The target is a protein from Pseudomonadota annotated as an antibiotic biosynthesis monooxygenase. The site is a largely helical surface bordered by a strand, and the binder is a nanobody.

Target sequence: MYAVTVLFDIRPEYESNFEARVVRQAAESLDLEPGCRVFDVCRDEDQRNRFFLYEIYDDDDAFRAHLESNHFQAFDDDIRAWVLKKKVWTYRRLRPLG

Starting nanobody: QVQLVETGGGLVQPGGSLKLSCAASGSISDLLSMGWYRQAPGKQRELVATMYGDKTRYSEDSVKGRFTISRDNAKNTVYLQMNSLKPEDTAVYYCNAADRRNGGESYWGQGTQVTVSS

In silico complex, binder last:
């Protein structure tokens, strides 16, 4: 399995807009992408403009298909003016095996 | 690091045309999304058009059919052809590039002023 983590720092005036939009994106990825297994959205309770995403894909090809999907492109375009910082990490998931 | 240079803004009469250019340089990835946003005085910055690979997206309504985004991959340059310009199109136009692999940050140009005066 291929793990992806994303950290977003969002402009404070758009925190609620981003939360709603990213939760919808998570649902779309799980519904429309056969290779998307997990898409967790977390919000920092102390630094409330910070969001953490934990995503699991079958492999790197499945993640590439996610990045090229119409629904992801729409999301990325919609939120781009709201983002102060975005950082993406990718991993091979060692445990659980899969 | 990615640097963006916009050109092509200016003053034009209603019904006129302008072509904006944005050249990207620096550490460029094949995952780079490029596009145009605009900000009118007192308004939020809004999407105009973006391009990722061969896929294009336009903001709905007034820009679709009047504006065309295109690119020259050899020059890492994205263009915005703006036709039938209206006073409502008056704004600072910003180029944006996003690189999802190298930390996922986006880069903004300094903007180019477009003024459509009657």

Numbering is sequential along each chain, without an antibody scheme. The site runs from target F63 to A81, with K86 to V88 on the strand and Y14 in a loop. All structures and effects on binding here are computed, and none is measured. Each variant is built from the best design so far, the parent. Swaps are always in the binder, and the partners they touch belong to the target.

Does S33E/K55Y/G103Y damage the interface? S33 in CDR1 grazes Q73 and R80, K55 in CDR2 hydrogen-bonds to the E68 backbone, and G103 in CDR3 pairs backbones with V88.

Result: Yes, predicted binding suffers greatly. No reliable pose emerges, so no single swap can be blamed.

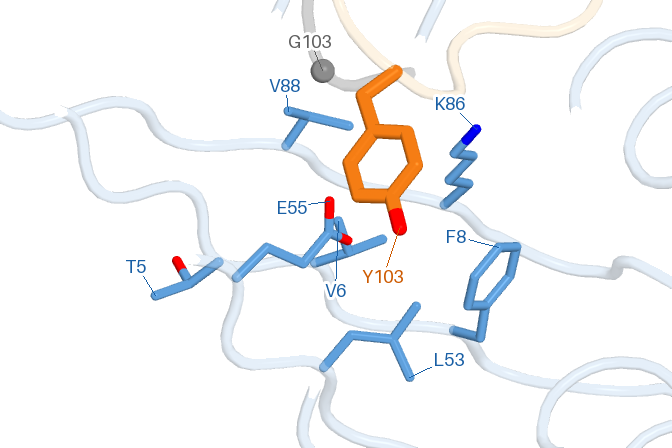
G103Y on the parent's pose near target K86 and V88, with the old side chain gray, the new orange and the target blue. Dashes in these pictures mark polar contacts in a single prediction; the text follows the consensus of the predictions, so the two can differ.

How would you characterise S33K alone? The serine only brushes Q73 and R80.

Result: Improved predicted binding, and this becomes the parent. K33 forms salt bridges with D76 and D77 and hydrogen-bonds to Q73. Reaching the acidic pair probably outweighs the like charge of nearby target R80.

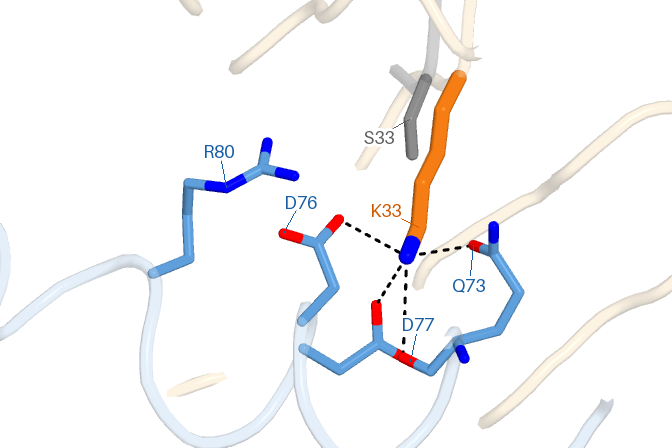
S33K with target Q73, D76, D77 and R80.

Is T50H/K55E/G103S an improvement? T50 in CDR2 hydrogen-bonds to and rests against D77, K55 now skims E68 and N70, and the G103 backbone bonds to K86.

Result: No, a large predicted regression, with no dependable pose. Glutamate near target E68 could be repelled, though the swaps cannot be separated.

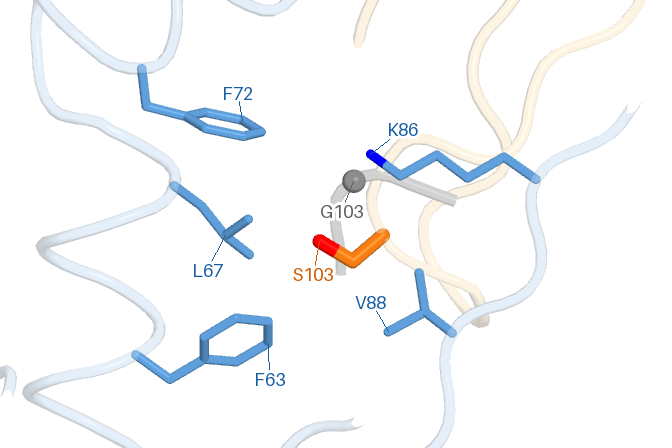
G103S with target F63, L67, K86 and V88.

How does T50R/Y52N/K55H/R100T compare with the parent? T50 holds D77 and Y52 in CDR2 lies against E68 and Q73. K55 grazes E68 and N70, as R100 in CDR3 does R64 and L67.

Result: It probably underperforms by far. R50 forms a salt bridge with D77 and N52 bonds to Q73, while H55 and T100 contribute little contact. The new polar links may not repay the lost aromatic packing.

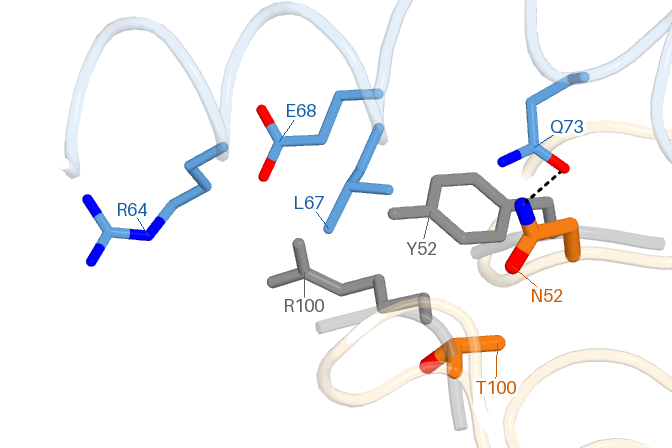
R100T and Y52N with target R64, L67, E68 and Q73.

How does binding shift, if at all, with G104A? This CDR3 glycine has no lasting partner.

Result: Predicted binding stays about level, and the parent stands. A104 touches V88, but one methyl group presumably buries too little to matter.

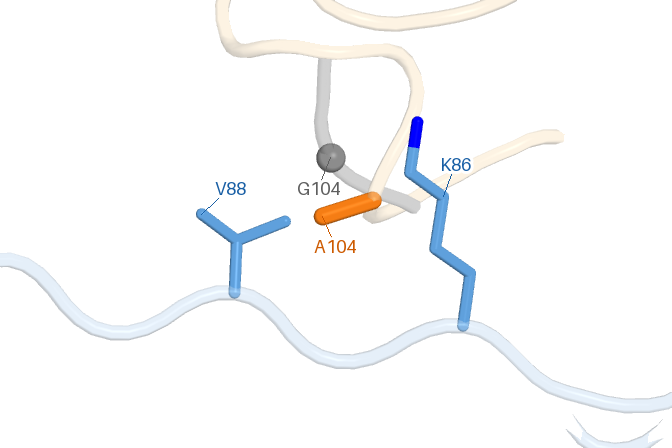
G104A with target K86 and V88.

Is Y52H/N96Q/G104W deleterious? Y52 rests on E68 and Q73, N96 in CDR3 hydrogen-bonds to and lies against R80, and G104 is free.

Result: Yes, severely so in the prediction. The model finds no convincing pose, perhaps because two established contacts change at once.

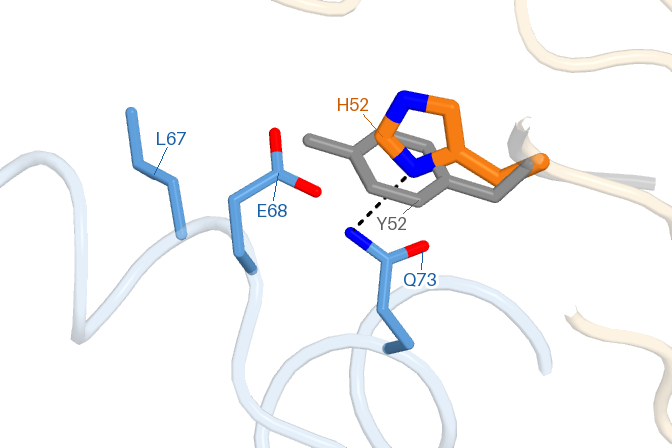
Y52H with target L67, E68 and Q73.

Does K33Q/N96I/E105F harm the interface? K33 engages Q73, D76 and D77, N96 holds R80, and E105 in CDR3 brushes K86.

Result: Yes, binding likely suffers badly, and the pose is uncertain. Glutamine cannot form lysine's salt bridges, nor isoleucine a side-chain hydrogen bond, and either loss could matter.

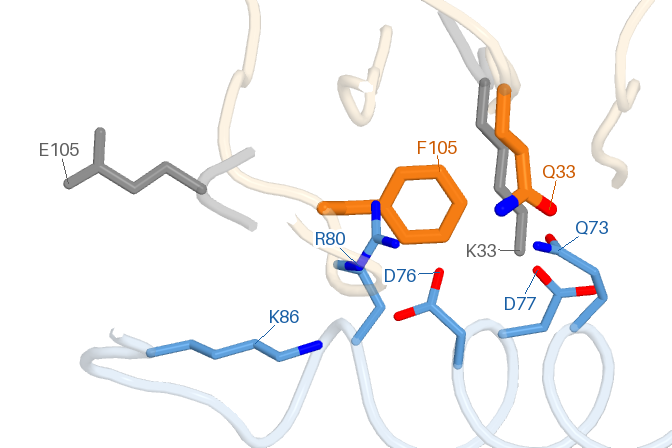
K33Q and E105F on the parent's pose, with target D76, D77 and K86.

What is the outcome of K33S/K55R/D99S? K33 bridges D76 and D77, K55 skims E68 and N70, and D99 in CDR3 has no steady partner.

Result: Heavily impaired predicted binding, without a reliable pose. Undoing the helpful lysine is a plausible contributor.

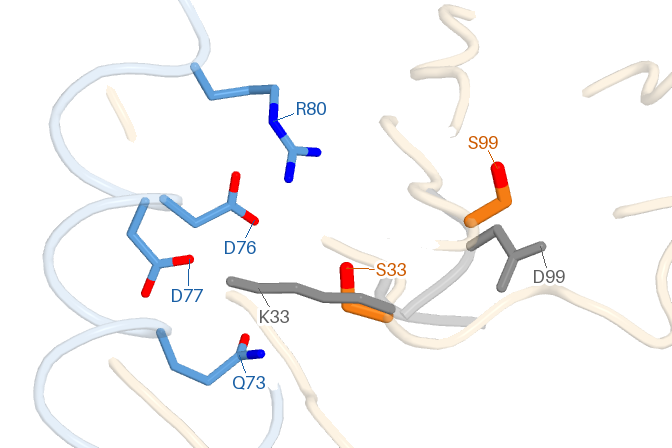
K33S and D99S on the parent's pose, with target Q73, D76, D77 and R80.

Does R57S/R101Y/E105D/S106Y represent an improvement? R57 in CDR2 lies on A74 and forms a salt bridge with D77. In CDR3, R101 grazes L67, E105 grazes K86 and S106 rests on R80.

Result: No, a steep predicted regression. Y101 meets L67, D105 reaches K87 and V88, and Y106 touches D76, R80, V83 and K86. However, S57 scarcely reaches D77, and binder Y37 and T50 each lose a contact with it. A loosened grip on D77 may outweigh the gains.

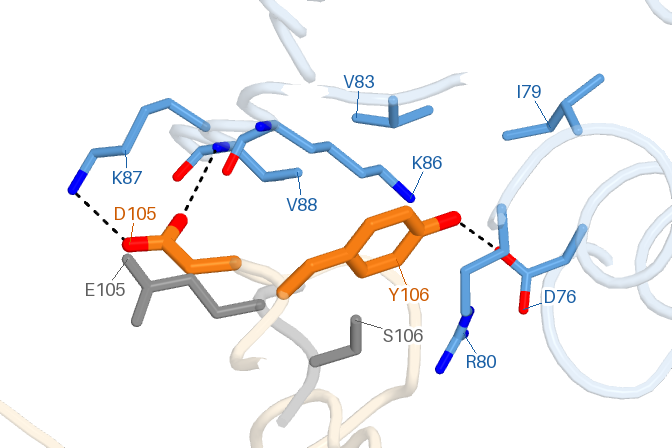
S106Y and E105D with target D76, R80, K86, K87 and V88.

How does N96Q/A98M/R100K measure up? N96 bonds to R80, A98 in CDR3 brushes that same arginine, and R100 skims R64 and L67.

Result: It probably falls far below the parent. Q96 touches R80 without the hydrogen bond, M98 meets F72, and K100 sits near the like-charged R64. Binder Y52 gains bonds to D76 and D77, but K33 loses one to Q73 and Y37 its bond to D77, suggesting a costly rearrangement.

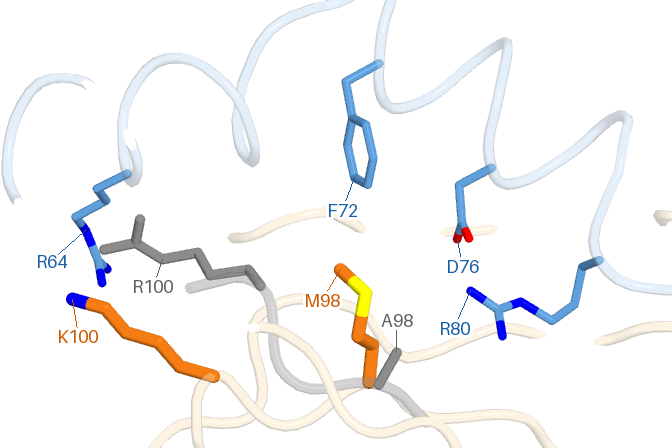
R100K and A98M, the old binder laid onto the new pose, with target R64, F72, D76 and R80.

Which way, if any, does Y52S/A98L/G103L/G104L move binding? Y52 lies on E68 and Q73, A98 grazes R80, G103 bonds to K86 through its backbone, and G104 is unengaged.

Result: Downward, in the prediction. The pose shifts, with L103 against R64, L67 and E68, and L104 against F63, L67 and V88. L98 only skims Q73, S52 loses contact, and binder R57 stops packing against D77. The added hydrophobic contact seems not to cover these losses.

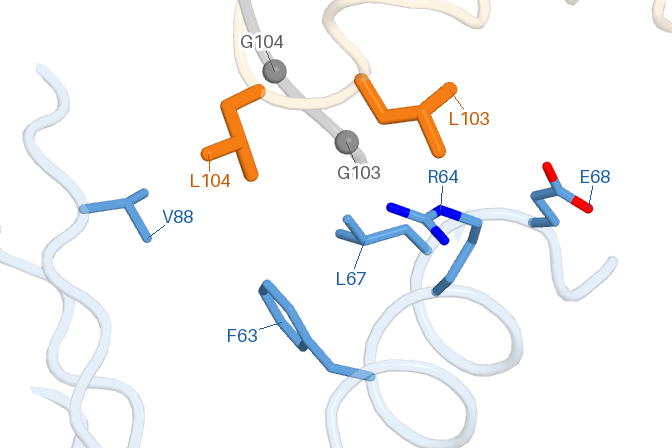
G103L and G104L, the old binder laid onto the new pose, with target F63, R64, L67, E68 and V88.

Is A98V detrimental? The alanine makes only slight contact with R80.

Result: Yes, it is predicted to weaken binding. V98 merely brushes D76 and R80. Binder S106 gains a hydrogen bond to R80 while N96 loses its own, so branching close to the backbone may disturb that arginine's seat.

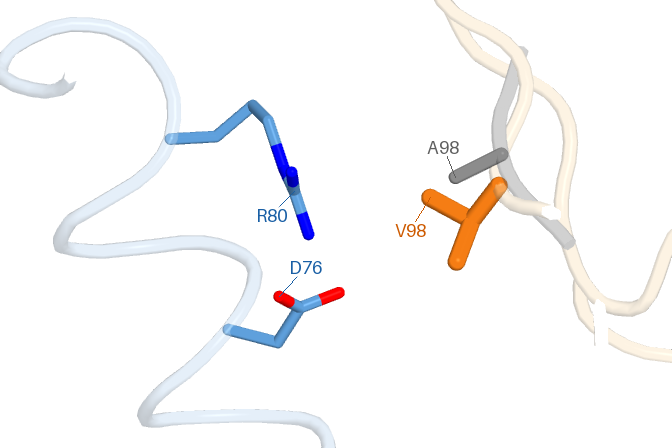
A98V with target D76 and R80.

Does K33S/N102R/S106G damage the interface? K33 holds Q73, D76 and D77, N102 in CDR3 skims F63, L67 and V88, and S106 rests on R80.

Result: Yes, binding likely drops sharply, with no trustworthy pose. The lysine's salt bridges are forfeited again, and arginine may suit the hydrophobic patch poorly.

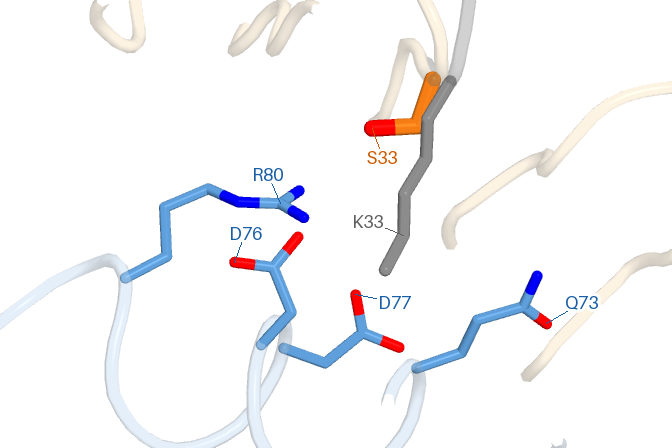
K33S with target Q73, D76, D77 and R80.

How would you characterise K55R/R101E/N102L/E105D? All four contacts are faint: K55 with E68 and N70, R101 with L67, N102 with F63, L67 and V88, and E105 with K86.

Result: Improved predicted binding, and all four swaps carry forward. R55 forms a salt bridge with E68 and hydrogen-bonds to its backbone and to N70, while L102 settles on F63. E101 has no steady partner and D105 still grazes K86. Firmer contacts at the edges may explain the gain. K55R and E105D both appeared in losing variants, so a group's outcome need not describe each member.

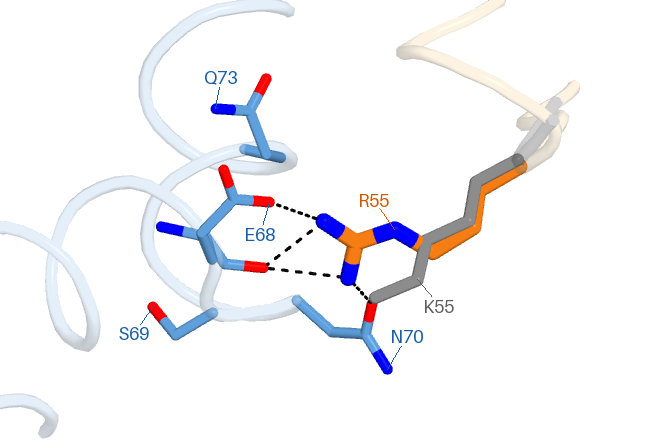
K55R with target E68, S69, N70 and Q73.

Is G53R/A98L/G103N an improvement? G53 in CDR2 has no stable partner, A98 brushes R80, and G103 now only skims K86 and V88.

Result: Yes, a predicted improvement and the new parent. R53 forms a salt bridge with E68 despite nearby target R64, L98 lies against R80, and N103 rests on K87 and V88, bonding to the V88 backbone. Together these apparently outweigh the contacts that binder K33, R57 and S106 give up.

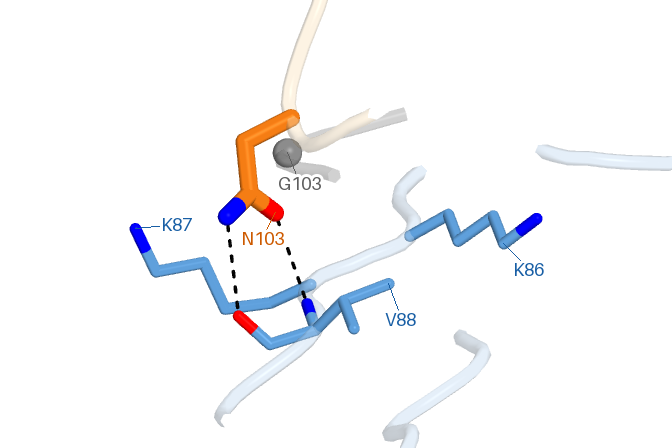
G103N with target K86, K87 and V88.

How does L98F compare with the parent? The leucine lies against R80.

Result: It probably underperforms. F98 still touches R80, but binder N96 loses its hydrogen bond there, as it did with valine. The ring may crowd that pairing.

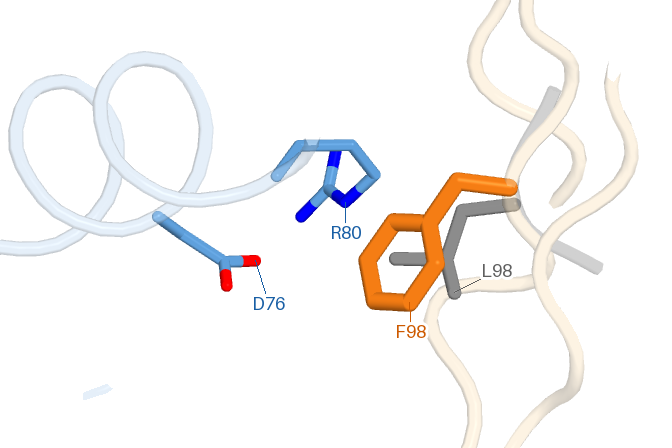
L98F with target D76 and R80.

How does binding respond to Y52L/R55N/N96Y/S106L? Y52 rests on Q73, R55 bonds to N70 and the E68 backbone, N96 holds R80, and S106 grazes it.

Result: Predicted binding shifts far downward, and no credible pose appears. Several established contacts are altered together, leaving the cause unresolved.

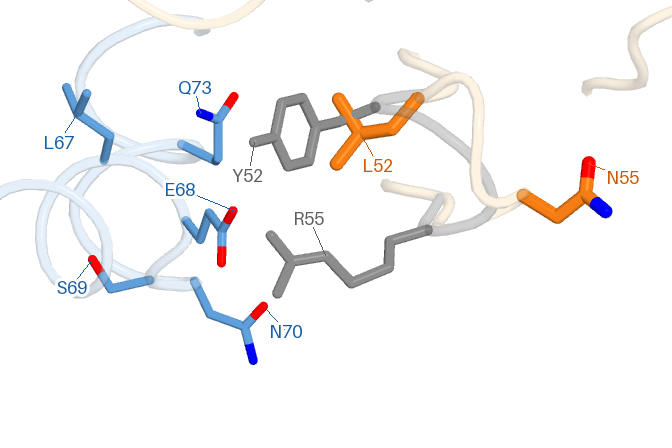
R55N and Y52L on the parent's pose, with target E68, N70 and Q73.

The best design overall carries S33K/G53R/K55R/A98L/R101E/N102L/G103N/E105D. Its predicted binding is far better than the start's, and its modelled interface is confident. In that model, binder E101 also forms a salt bridge with target R64.

Final nanobody: QVQLVETGGGLVQPGGSLKLSCAASGSISDLLKMGWYRQAPGKQRELVATMYRDRTRYSEDSVKGRFTISRDNAKNTVYLQMNSLKPEDTAVYYCNALDRELNGDSYWGQGTQVTVSS

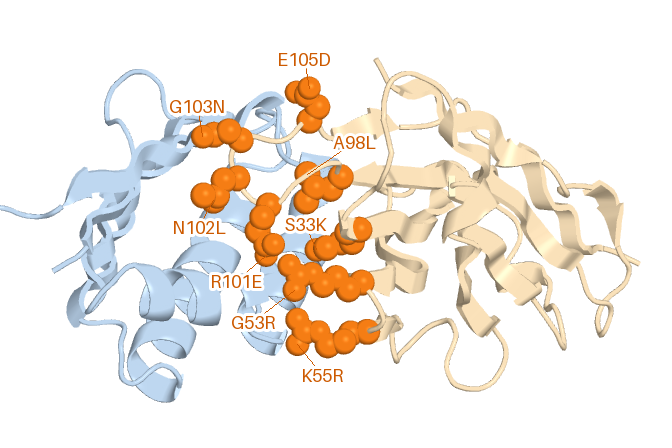
The final complex, target pale blue and binder pale orange, with side chains changed from the start as orange spheres.

The predictions favor positive side chains facing the target's acidic residues: binder K33 at D76 and D77, R57 at D77 and D78, and R53 and R55 around E68. Only the lysine's benefit is isolated. They also favor keeping binder Y37 and T50 bonded to D77 and Y52 against Q73. Target R80 appears to want a hydrogen bond from N96 and packing from L98 and framework W108. Toward the strand, the favored design puts a leucine at binder position 102 on target F63, L67 and V88, and an asparagine at 103 on the V88 backbone. The predictions disfavor removing K33, placing valine or phenylalanine at 98, and adding contacts elsewhere at the expense of the hold on target D77 and R80.